Shaping a nanobody against a Chitinophaga poly(3-hydroxyalkanoate) depolymerase

The surface this nanobody covers on Chitinophaga poly(3-hydroxyalkanoate) depolymerase combines a largely hydrophobic loop with helices bearing both charged and nonpolar side chains. All structures and effects on binding described here are computed, not measured.

Target sequence: MIRELPVIKCLVFMTTTEIFRLLVINLSEIIPYAGDKEIDRSDMLSPLGADSIGRAILIEKTLEDLHLNVPRPEFHSATNLGELADLFYERYTATHTITVT

Starting nanobody: QVQLQESGGGLVQAGGSLRLSCAASGRTLNILLMGWFRQAPGKEREFVATITRFEGNTYYTDSVKGRFTISRDNAKNTVYLQMNSLKPDDTAVYYCAAATSIPPGGTGPGDYDYWGQGTQVTVSS

Computed backbone of the complex, before any changes:
């Protein structure tokens, strides 16, 4: 007999798409041309003009915007903006208590 | 500075509808979250609904789900709260709130940086 699992109610209004768009806006403040481009999830920071300092600034600003206290190295594995948004989403949702009914 | 101005409050009979509006002005470029709170006499200010800037993702407190709808006019930095099937328990001062960040949670008054002065909604039996 399967025991009833704790009911997790999805009350999180944040999505990876919202975070991705936040990243794009933050990137445009760091790199003048980024906001004018058709940027999608597969775009990499380096070809968009972000060096290691620009990447660090993007991550720090986005951490601040999301109120996350997570060390920047946890985001180093992301190879593109979509993966970066996914990592932010994972950390963002980990701080919520979610009850599904 | 961000200025928030609510409108649309009033007296309505139970079962009725009202639509609240909140116009944001000033330095609105960094607003990431807008929402509605309400405060009945003798009670703490409570979360009602919130909406995100880019995708318009919404979240509602349980007591208003299915009855209230938050929406956003992206051209005018204005947020609406459509309130249907109103109950006497919905009687409160309704406050518009805005934030330049999205902390995990997003439903506490401390998560919001700017507030309107409130609009009274009174639901009679």
């Amino acid at each position: 007999m399967i025991r009833e699992l704790p009911v997790i109610k999805c009350l999180v209004f944040m999505t990876t798409t919202e975070i991705f768009r936040l990243l794009v806006i933050n990137l445009s403040e760091i790199i003048p041309y980024a906001g004018d481009k058709e940027i999608d999830r597969s775009d990499m920071l380096s070809p968009l003009g972000a060096d290691s300092i620009g990447r660090a600034i993007l991550i720090e600003k986005t951490l601040e915007d999301l109120h996350l206290n997570v060390p920047r190295p946890e985001f180093h594995s992301a190879t593109n903006l979509g993966e970066l948004a996914d990592l932010f989403y994972e950390r963002y949702t980990a701080t919520h208590t979610i009850t599904v009914t | 500075q961000v200025q928030l101005q609510e409108s649309g409050g009033g007296l309505v009979q139970a079962g009725g509808s009202l639509r609240l509006s909140c116009a944001a002005s000033g330095r609105t470029l960094n607003i990431l979250l807008m929402g509605w709170f309400r405060q009945a006499p003798g009670k703490e200010r409570e979360f009602v609904a919130t909406i995100t800037r880019f995708e318009g993702n919404t979240y509602y407190t349980d007591s208003v789900k299915g009855r209230f709808t938050i929406s956003r006019d992206n051209a005018k930095n204005t947020v609406y709260l459509q309130m249907n099937s109103l109950k006497p328990d919905d009687t409160a001062v309704y406050y518009c709130a805005a934030a330049t960040s999205i902390p995990p949670g997003g439903t506490g008054p401390g998560d919001y940086d700017y507030w309107g002065q409130g609009t009274q909604v009174t639901v009679s039996s």

Numbering runs sequentially along each chain, without an antibody scheme. Initially, the binder's CDR2 loop covers target Phe13 and the helix from Thr17 to Ile25, while CDR3 reaches target Met14, Asp65, His67, Tyr92 and His96. Each round makes replacements in the working design, the best binder so far, and is compared with it.

1. What happens with leucine in place of Tyr59 and phenylalanine in place of Pro104? Prediction: The pair is expected to reduce affinity. The original residues rest against target Phe13 and His96, respectively, and the variant has no reliable pose. The starting sequence remains the working design.

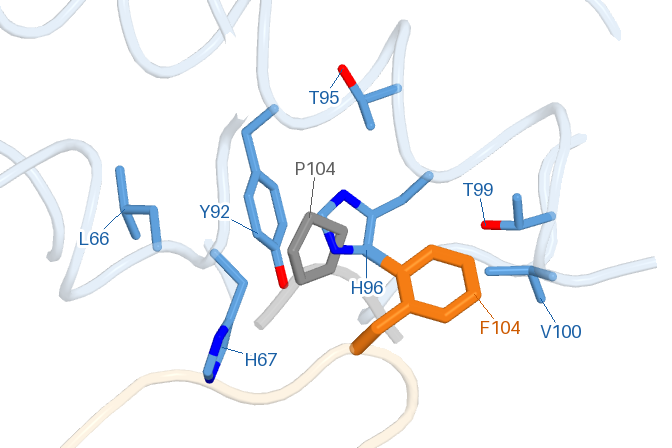
Phenylalanine in place of Pro104 near target Tyr92 and His96, with the old side chain gray, the new one orange and target residues blue. Only one of the repeated predictions is pictured each time, with dashes for its possible hydrogen bonds; the text follows the consensus of the predictions, so the two can differ.

2. How about asparagine in place of Leu32 and phenylalanine in place of Pro103? Prediction: This is expected to reduce affinity sharply. Leu32 lies against target Leu22 and Asp65, while Pro103 meets target His67 and hydrogen-bonds through its backbone to Tyr92. No clear binding mode emerges, and the pair is dropped.

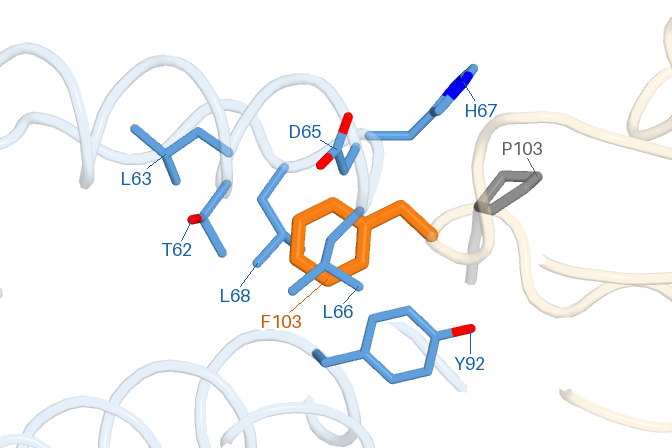
Phenylalanine in place of Pro103, overlaid on the earlier pose near target His67 and Tyr92.

3. What follows from leucine in place of Ile31 and threonine in place of Pro103? Prediction: A large reduction in affinity is expected, so neither is kept. Ile31 has no steady target contact, whereas Pro103 both touches the target and stiffens CDR3. With the variant's position uncertain, the cause stays open.

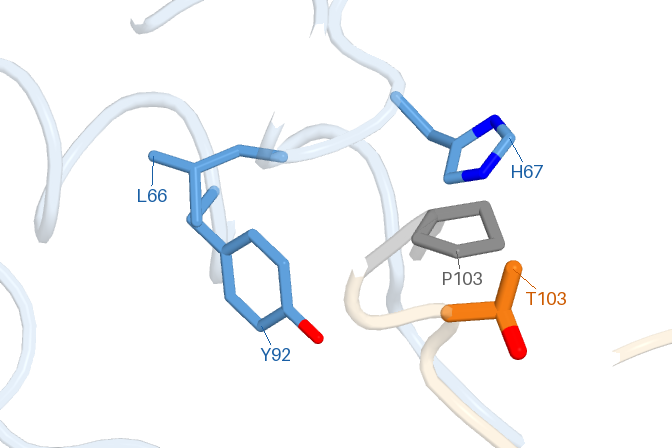
Threonine in place of Pro103 near target Leu66, His67 and Tyr92.

4. What about aspartate in place of Leu32 and threonine in place of Pro104? Prediction: These are expected to reduce affinity greatly and are discarded. No dependable pose shows why, but a carboxylate may be poorly suited to a site beside target Leu22 and acidic Asp65.

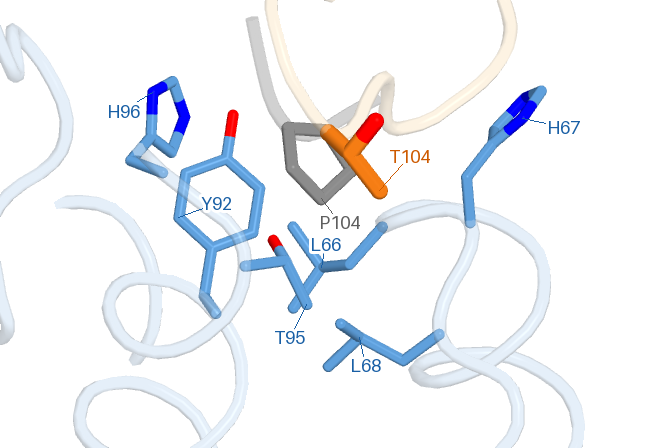
Threonine in place of Pro104, overlaid on the earlier pose near target Tyr92 and His96.

5. What comes of leucine in place of Phe54 and alanine in place of Ile102? Prediction: The pair is expected to enhance affinity and enters the working design. Leu54 still covers target Glu18, Arg21, Leu22 and Ile25, adding a backbone hydrogen bond to Arg21. Ala102 preserves the contact with target Met14 and backbone bonds to Asp65 and Tyr92, suggesting that a methyl group suffices there. Elsewhere, binder Tyr59 and Pro104 gain hydrogen bonds, Ser101 and Pro103 lose theirs, and Leu32 leaves target Leu22. Neither replacement can take sole credit.

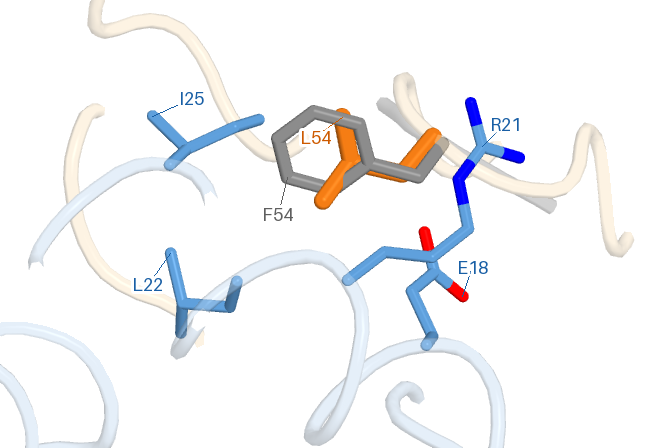
Leucine in place of Phe54 beside target Glu18, Arg21, Leu22 and Ile25.

6. How does the binder fare with threonine in place of Pro103 and leucine in place of Gly106? Prediction: Affinity is expected to fall steeply, and both are set aside. Pro103 leans on target His67, and Gly106 only grazes target Phe13. The variant cannot be placed reliably; the loop may need glycine's flexibility.

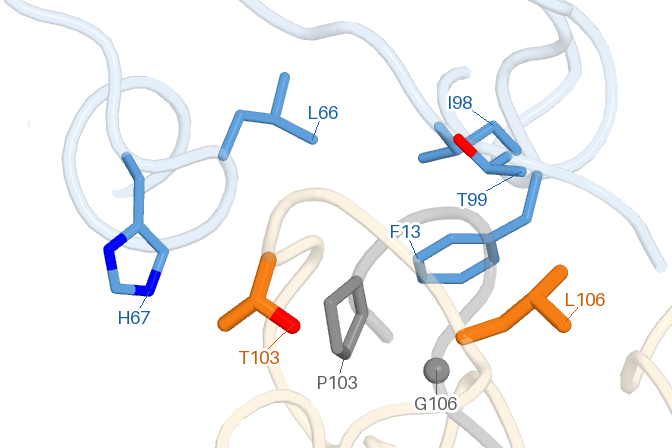
Threonine in place of Pro103 and leucine in place of Gly106 near target His67 and Phe13.

7. What results from asparagine in place of Leu54 and aspartate in place of Tyr59? Prediction: They are expected to reduce affinity severely and go no further. The pose becomes uncertain. Small polar groups probably cover poorly the hydrophobic patches these positions face: target Leu22 and Ile25, and target Leu11, Val12 and Phe13.

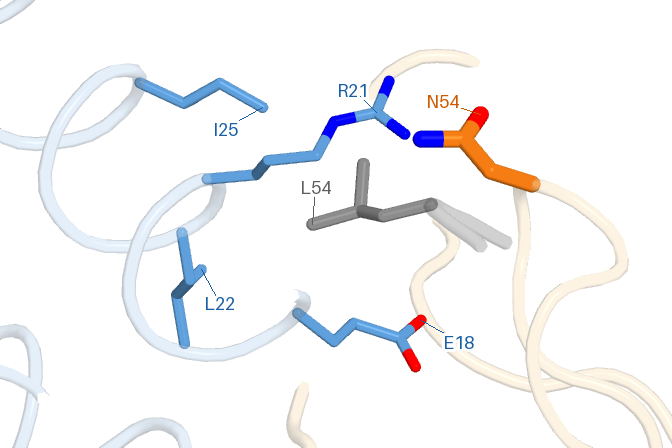
Asparagine in place of Leu54, overlaid on the earlier pose near target Arg21, Leu22 and Ile25.

8. What about tryptophan in place of Tyr59 and proline in place of Thr100? Prediction: This is expected to reduce affinity and is not retained. Trp59 still covers target Leu11 to Phe13 but lacks tyrosine's hydrogen bonds to that backbone. Position 100 skims target Asp65 either way, and binder Ser101 regains target His67. These contacts do not settle the cause, though the larger ring or a stiffer CDR3 could contribute.

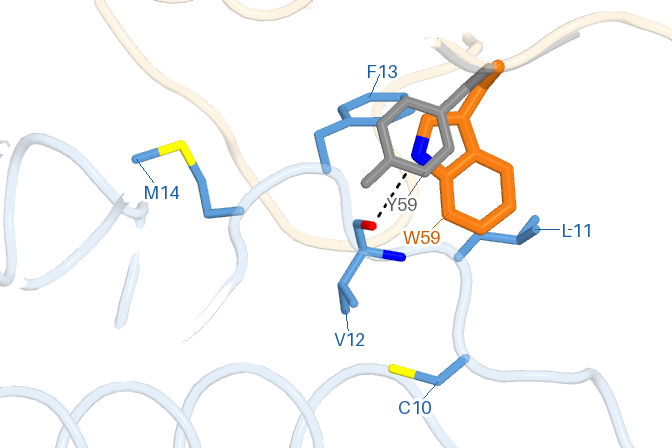
Tryptophan in place of Tyr59 against target Leu11, Val12 and Phe13.

9. What happens with histidine in place of Ser101 and aspartate in place of Ala102? Prediction: Much lower affinity is expected, and the working design stands. Both original residues touch target Asp65. Although no trustworthy pose results, Asp102 would plausibly put a negative charge near that acid and nonpolar target Met14.

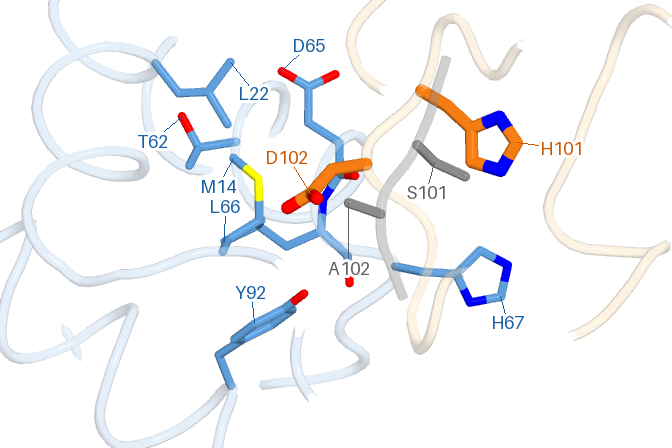
Histidine in place of Ser101 and aspartate in place of Ala102, overlaid on the earlier pose near target Met14 and Asp65.

10. How about leucine in place of Pro104 and isoleucine in place of Thr107? Prediction: The pair is expected to reduce affinity greatly and is abandoned. Pro104 nestles among target Leu68, Tyr92, Thr95 and His96, while Thr107 brushes target Leu11 and Phe13. The variant finds no convincing fit, perhaps because proline's ring shapes the loop.

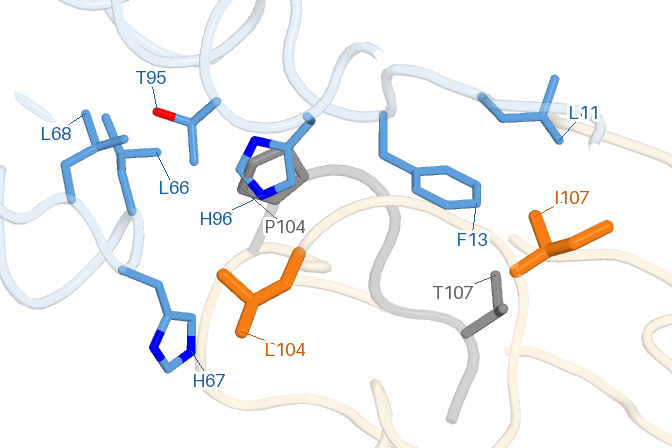
Leucine in place of Pro104 and isoleucine in place of Thr107 near target His96, Leu11 and Phe13.

11. What follows from threonine in place of Pro103 and glutamate in place of Gly105? Prediction: A steep loss of affinity is expected, so both are dropped. Gly105 hydrogen-bonds through its backbone to target Leu11 and His96. A side chain might disturb that close approach, but the complex is too uncertain to tell.

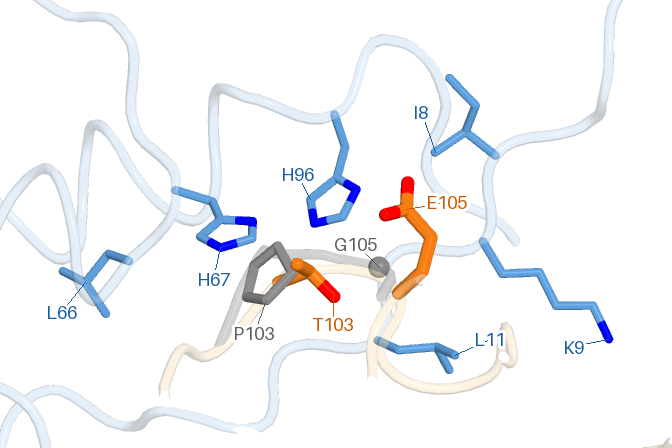
Threonine in place of Pro103 and glutamate in place of Gly105 near target His67, Leu11 and His96.

12. What comes of arginine in place of Ser101 and serine in place of Gly105? Prediction: These are expected to reduce affinity sharply and are not adopted. Ser101 sits against target Asp65, where a positive charge seems reasonable, yet no reliable pose appears. Losing Gly105 is again a possible cause.

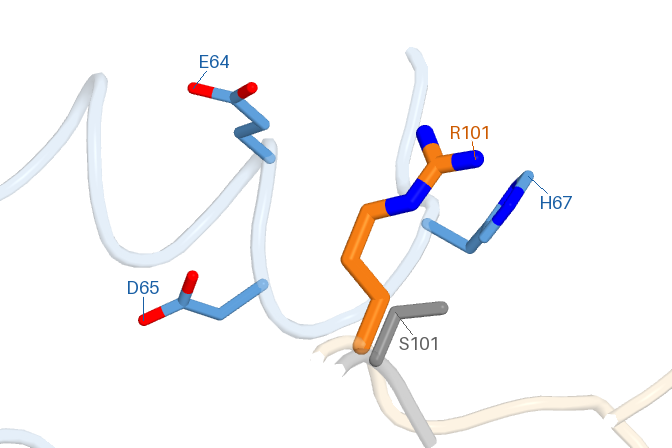
Arginine in place of Ser101 near target Glu64, Asp65 and His67.

13. What about leucine in place of Asn30 and threonine in place of Ser101? Prediction: Affinity is expected to drop greatly, leaving the working design unchanged. Asn30 hardly reaches target Glu29, and Ser101 touches target Asp65. The variant's placement is unresolved, and these contacts do not explain the loss.

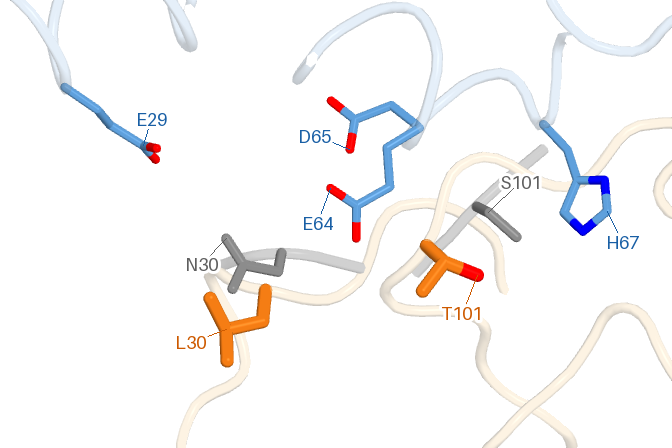
Leucine in place of Asn30 and threonine in place of Ser101, overlaid on the earlier pose near target Glu29 and Asp65.

14. What results from arginine in place of Thr50 and methionine in place of Thr52? Prediction: This is expected to reduce affinity severely and is discarded. Both threonines touch target Phe13, and Thr52 hydrogen-bonds to target Glu18. No clear pose remains; longer side chains may crowd Phe13, and methionine lacks the bonding hydroxyl.

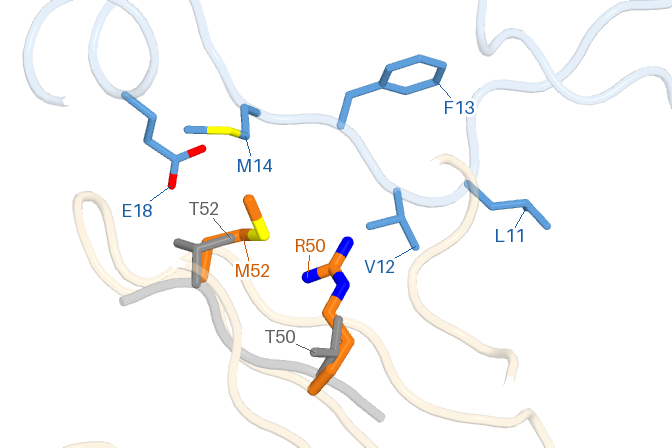
Arginine in place of Thr50 and methionine in place of Thr52 near target Phe13 and Glu18.

15. How does the binder fare with glycine in place of Ala102 and tryptophan in place of Tyr112? Prediction: A large reduction in affinity is expected, and neither stays. Glycine removes the methyl group by target Met14, while tryptophan enlarges a residue at the edge of target Phe13. Either could explain the poorly defined complex.

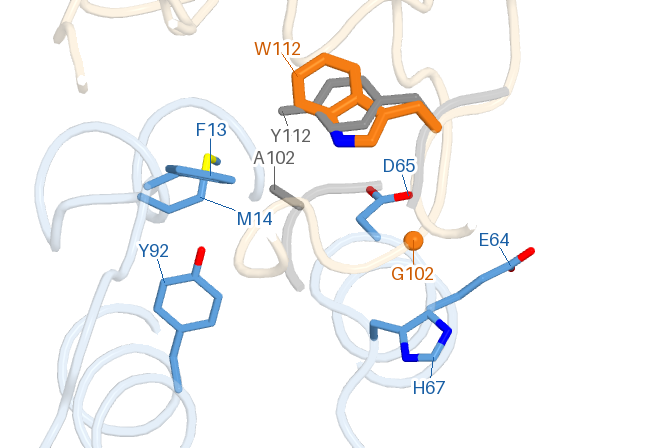
Glycine in place of Ala102 and tryptophan in place of Tyr112, overlaid on the earlier pose near target Met14 and Phe13.

16. What happens with isoleucine in place of Tyr59 and methionine in place of Pro104? Prediction: They are expected to reduce affinity greatly and are set aside. The binding mode is unclear. Both replacements are hydrophobic, so the ring shapes they remove, beside target Phe13 and His96, may matter more than greasiness alone.

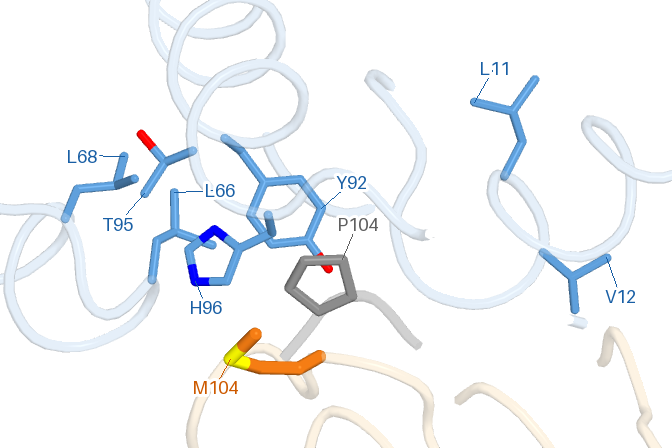
Methionine in place of Pro104 near target Leu68, Tyr92 and His96.

17. How about arginine in place of Ser101 and threonine in place of Pro103? Prediction: The pair is expected to enhance affinity and joins the working design. Position 101 shifts from target Asp65 to touch and hydrogen-bond with His67. Thr103 keeps proline's contact with that histidine and adds a hydrogen bond, suiting its polar ring. Both appeared in earlier losses, so either their former partners were responsible or they work best together.

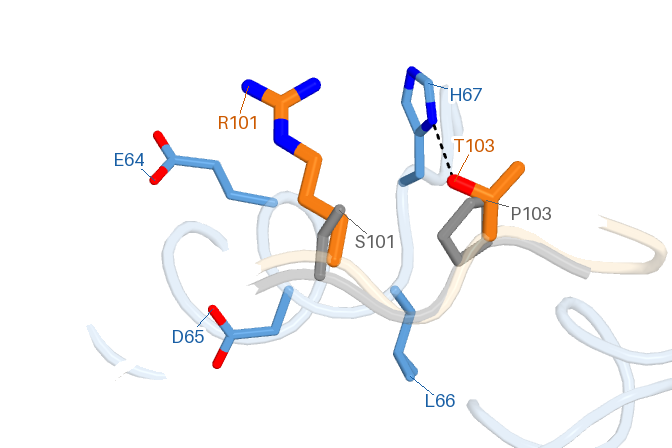
Arginine in place of Ser101 and threonine in place of Pro103 near target Asp65 and His67.

18. What follows from phenylalanine in place of Leu33 and alanine in place of Thr103? Prediction: This is expected to reduce affinity sharply and is not kept. Alanine lacks a hydroxyl for target His67, and phenylalanine may crowd target Phe13, which Leu33 touches. No dependable pose separates these possibilities.

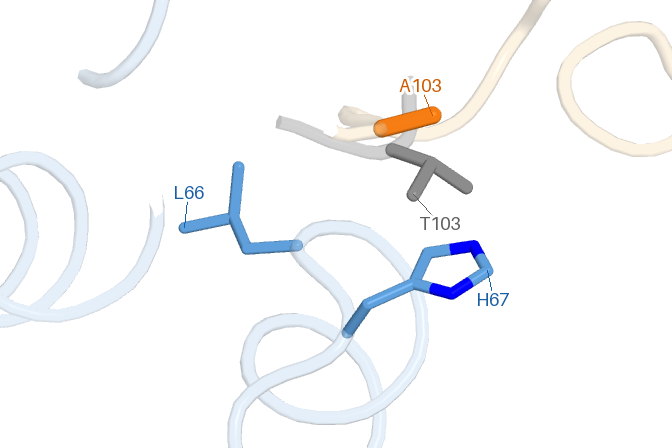
Alanine in place of Thr103 near target Leu66 and His67.

19. What comes of phenylalanine in place of Leu54 and phenylalanine in place of Tyr59? Prediction: Together they are expected to enhance affinity, and both are carried forward. The restored Phe54 keeps leucine's contacts and also reaches target Met14. Phe59 gives up hydrogen bonds to the backbone of target Val12 and Phe13 but covers both residues and Leu11, while binder Pro104 loses target Thr95. Broader nonpolar coverage may outweigh those losses.

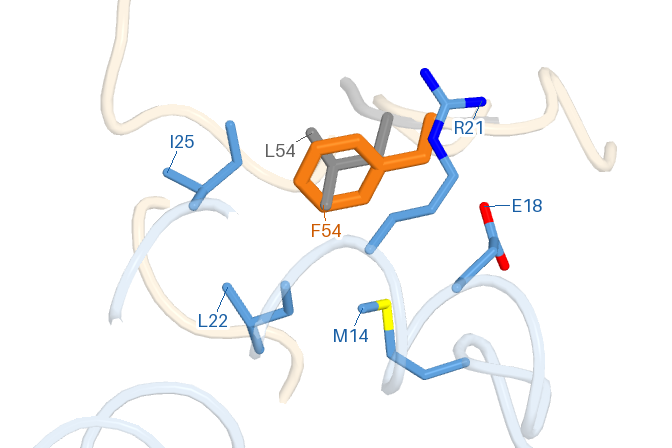
Phenylalanine in place of Leu54 beside target Met14, Glu18, Arg21, Leu22 and Ile25.

The design from round 19 is the best overall, with much higher expected affinity than the start, though its modelled interface is only moderately certain. It carries Phe59, Arg101, Ala102 and Thr103.

Final nanobody: QVQLQESGGGLVQAGGSLRLSCAASGRTLNILLMGWFRQAPGKEREFVATITRFEGNTFYTDSVKGRFTISRDNAKNTVYLQMNSLKPDDTAVYYCAAATRATPGGTGPGDYDYWGQGTQVTVSS

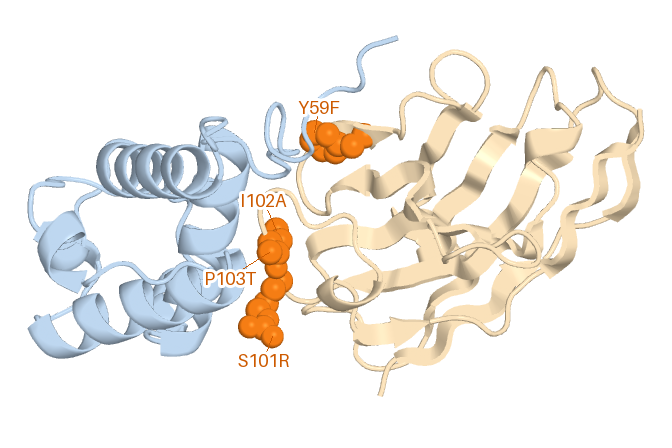
The final complex, with the target pale blue, the binder pale orange and side chains that differ from the start as orange spheres.

What does this target want? Every round pairs two replacements, so single-position advice is inferred. The predictions favor phenylalanine at binder position 59 over target Leu11 to Phe13, and phenylalanine or leucine at 54 over target Leu22 and Ile25. The best design also keeps binder Leu33, Thr50 and Thr52 around target Phe13, hydrogen bonds from binder Thr52 and Asn57 to target Glu18, and a salt bridge from binder Glu55 to target Arg21.

In CDR3, the predictions favor small, nonpolar Ala102 beside target Met14, its backbone bonded to Asp65 and Tyr92. They favor Thr103 bonded to target His67 together with Arg101, which in the final model lies against target Glu64 and Asp65. They disfavor aspartate at binder positions 32, 59 and 102, long side chains at 50 and 52, and giving up Pro104 or Gly105, whose backbones bond to target His96 and Leu11, respectively.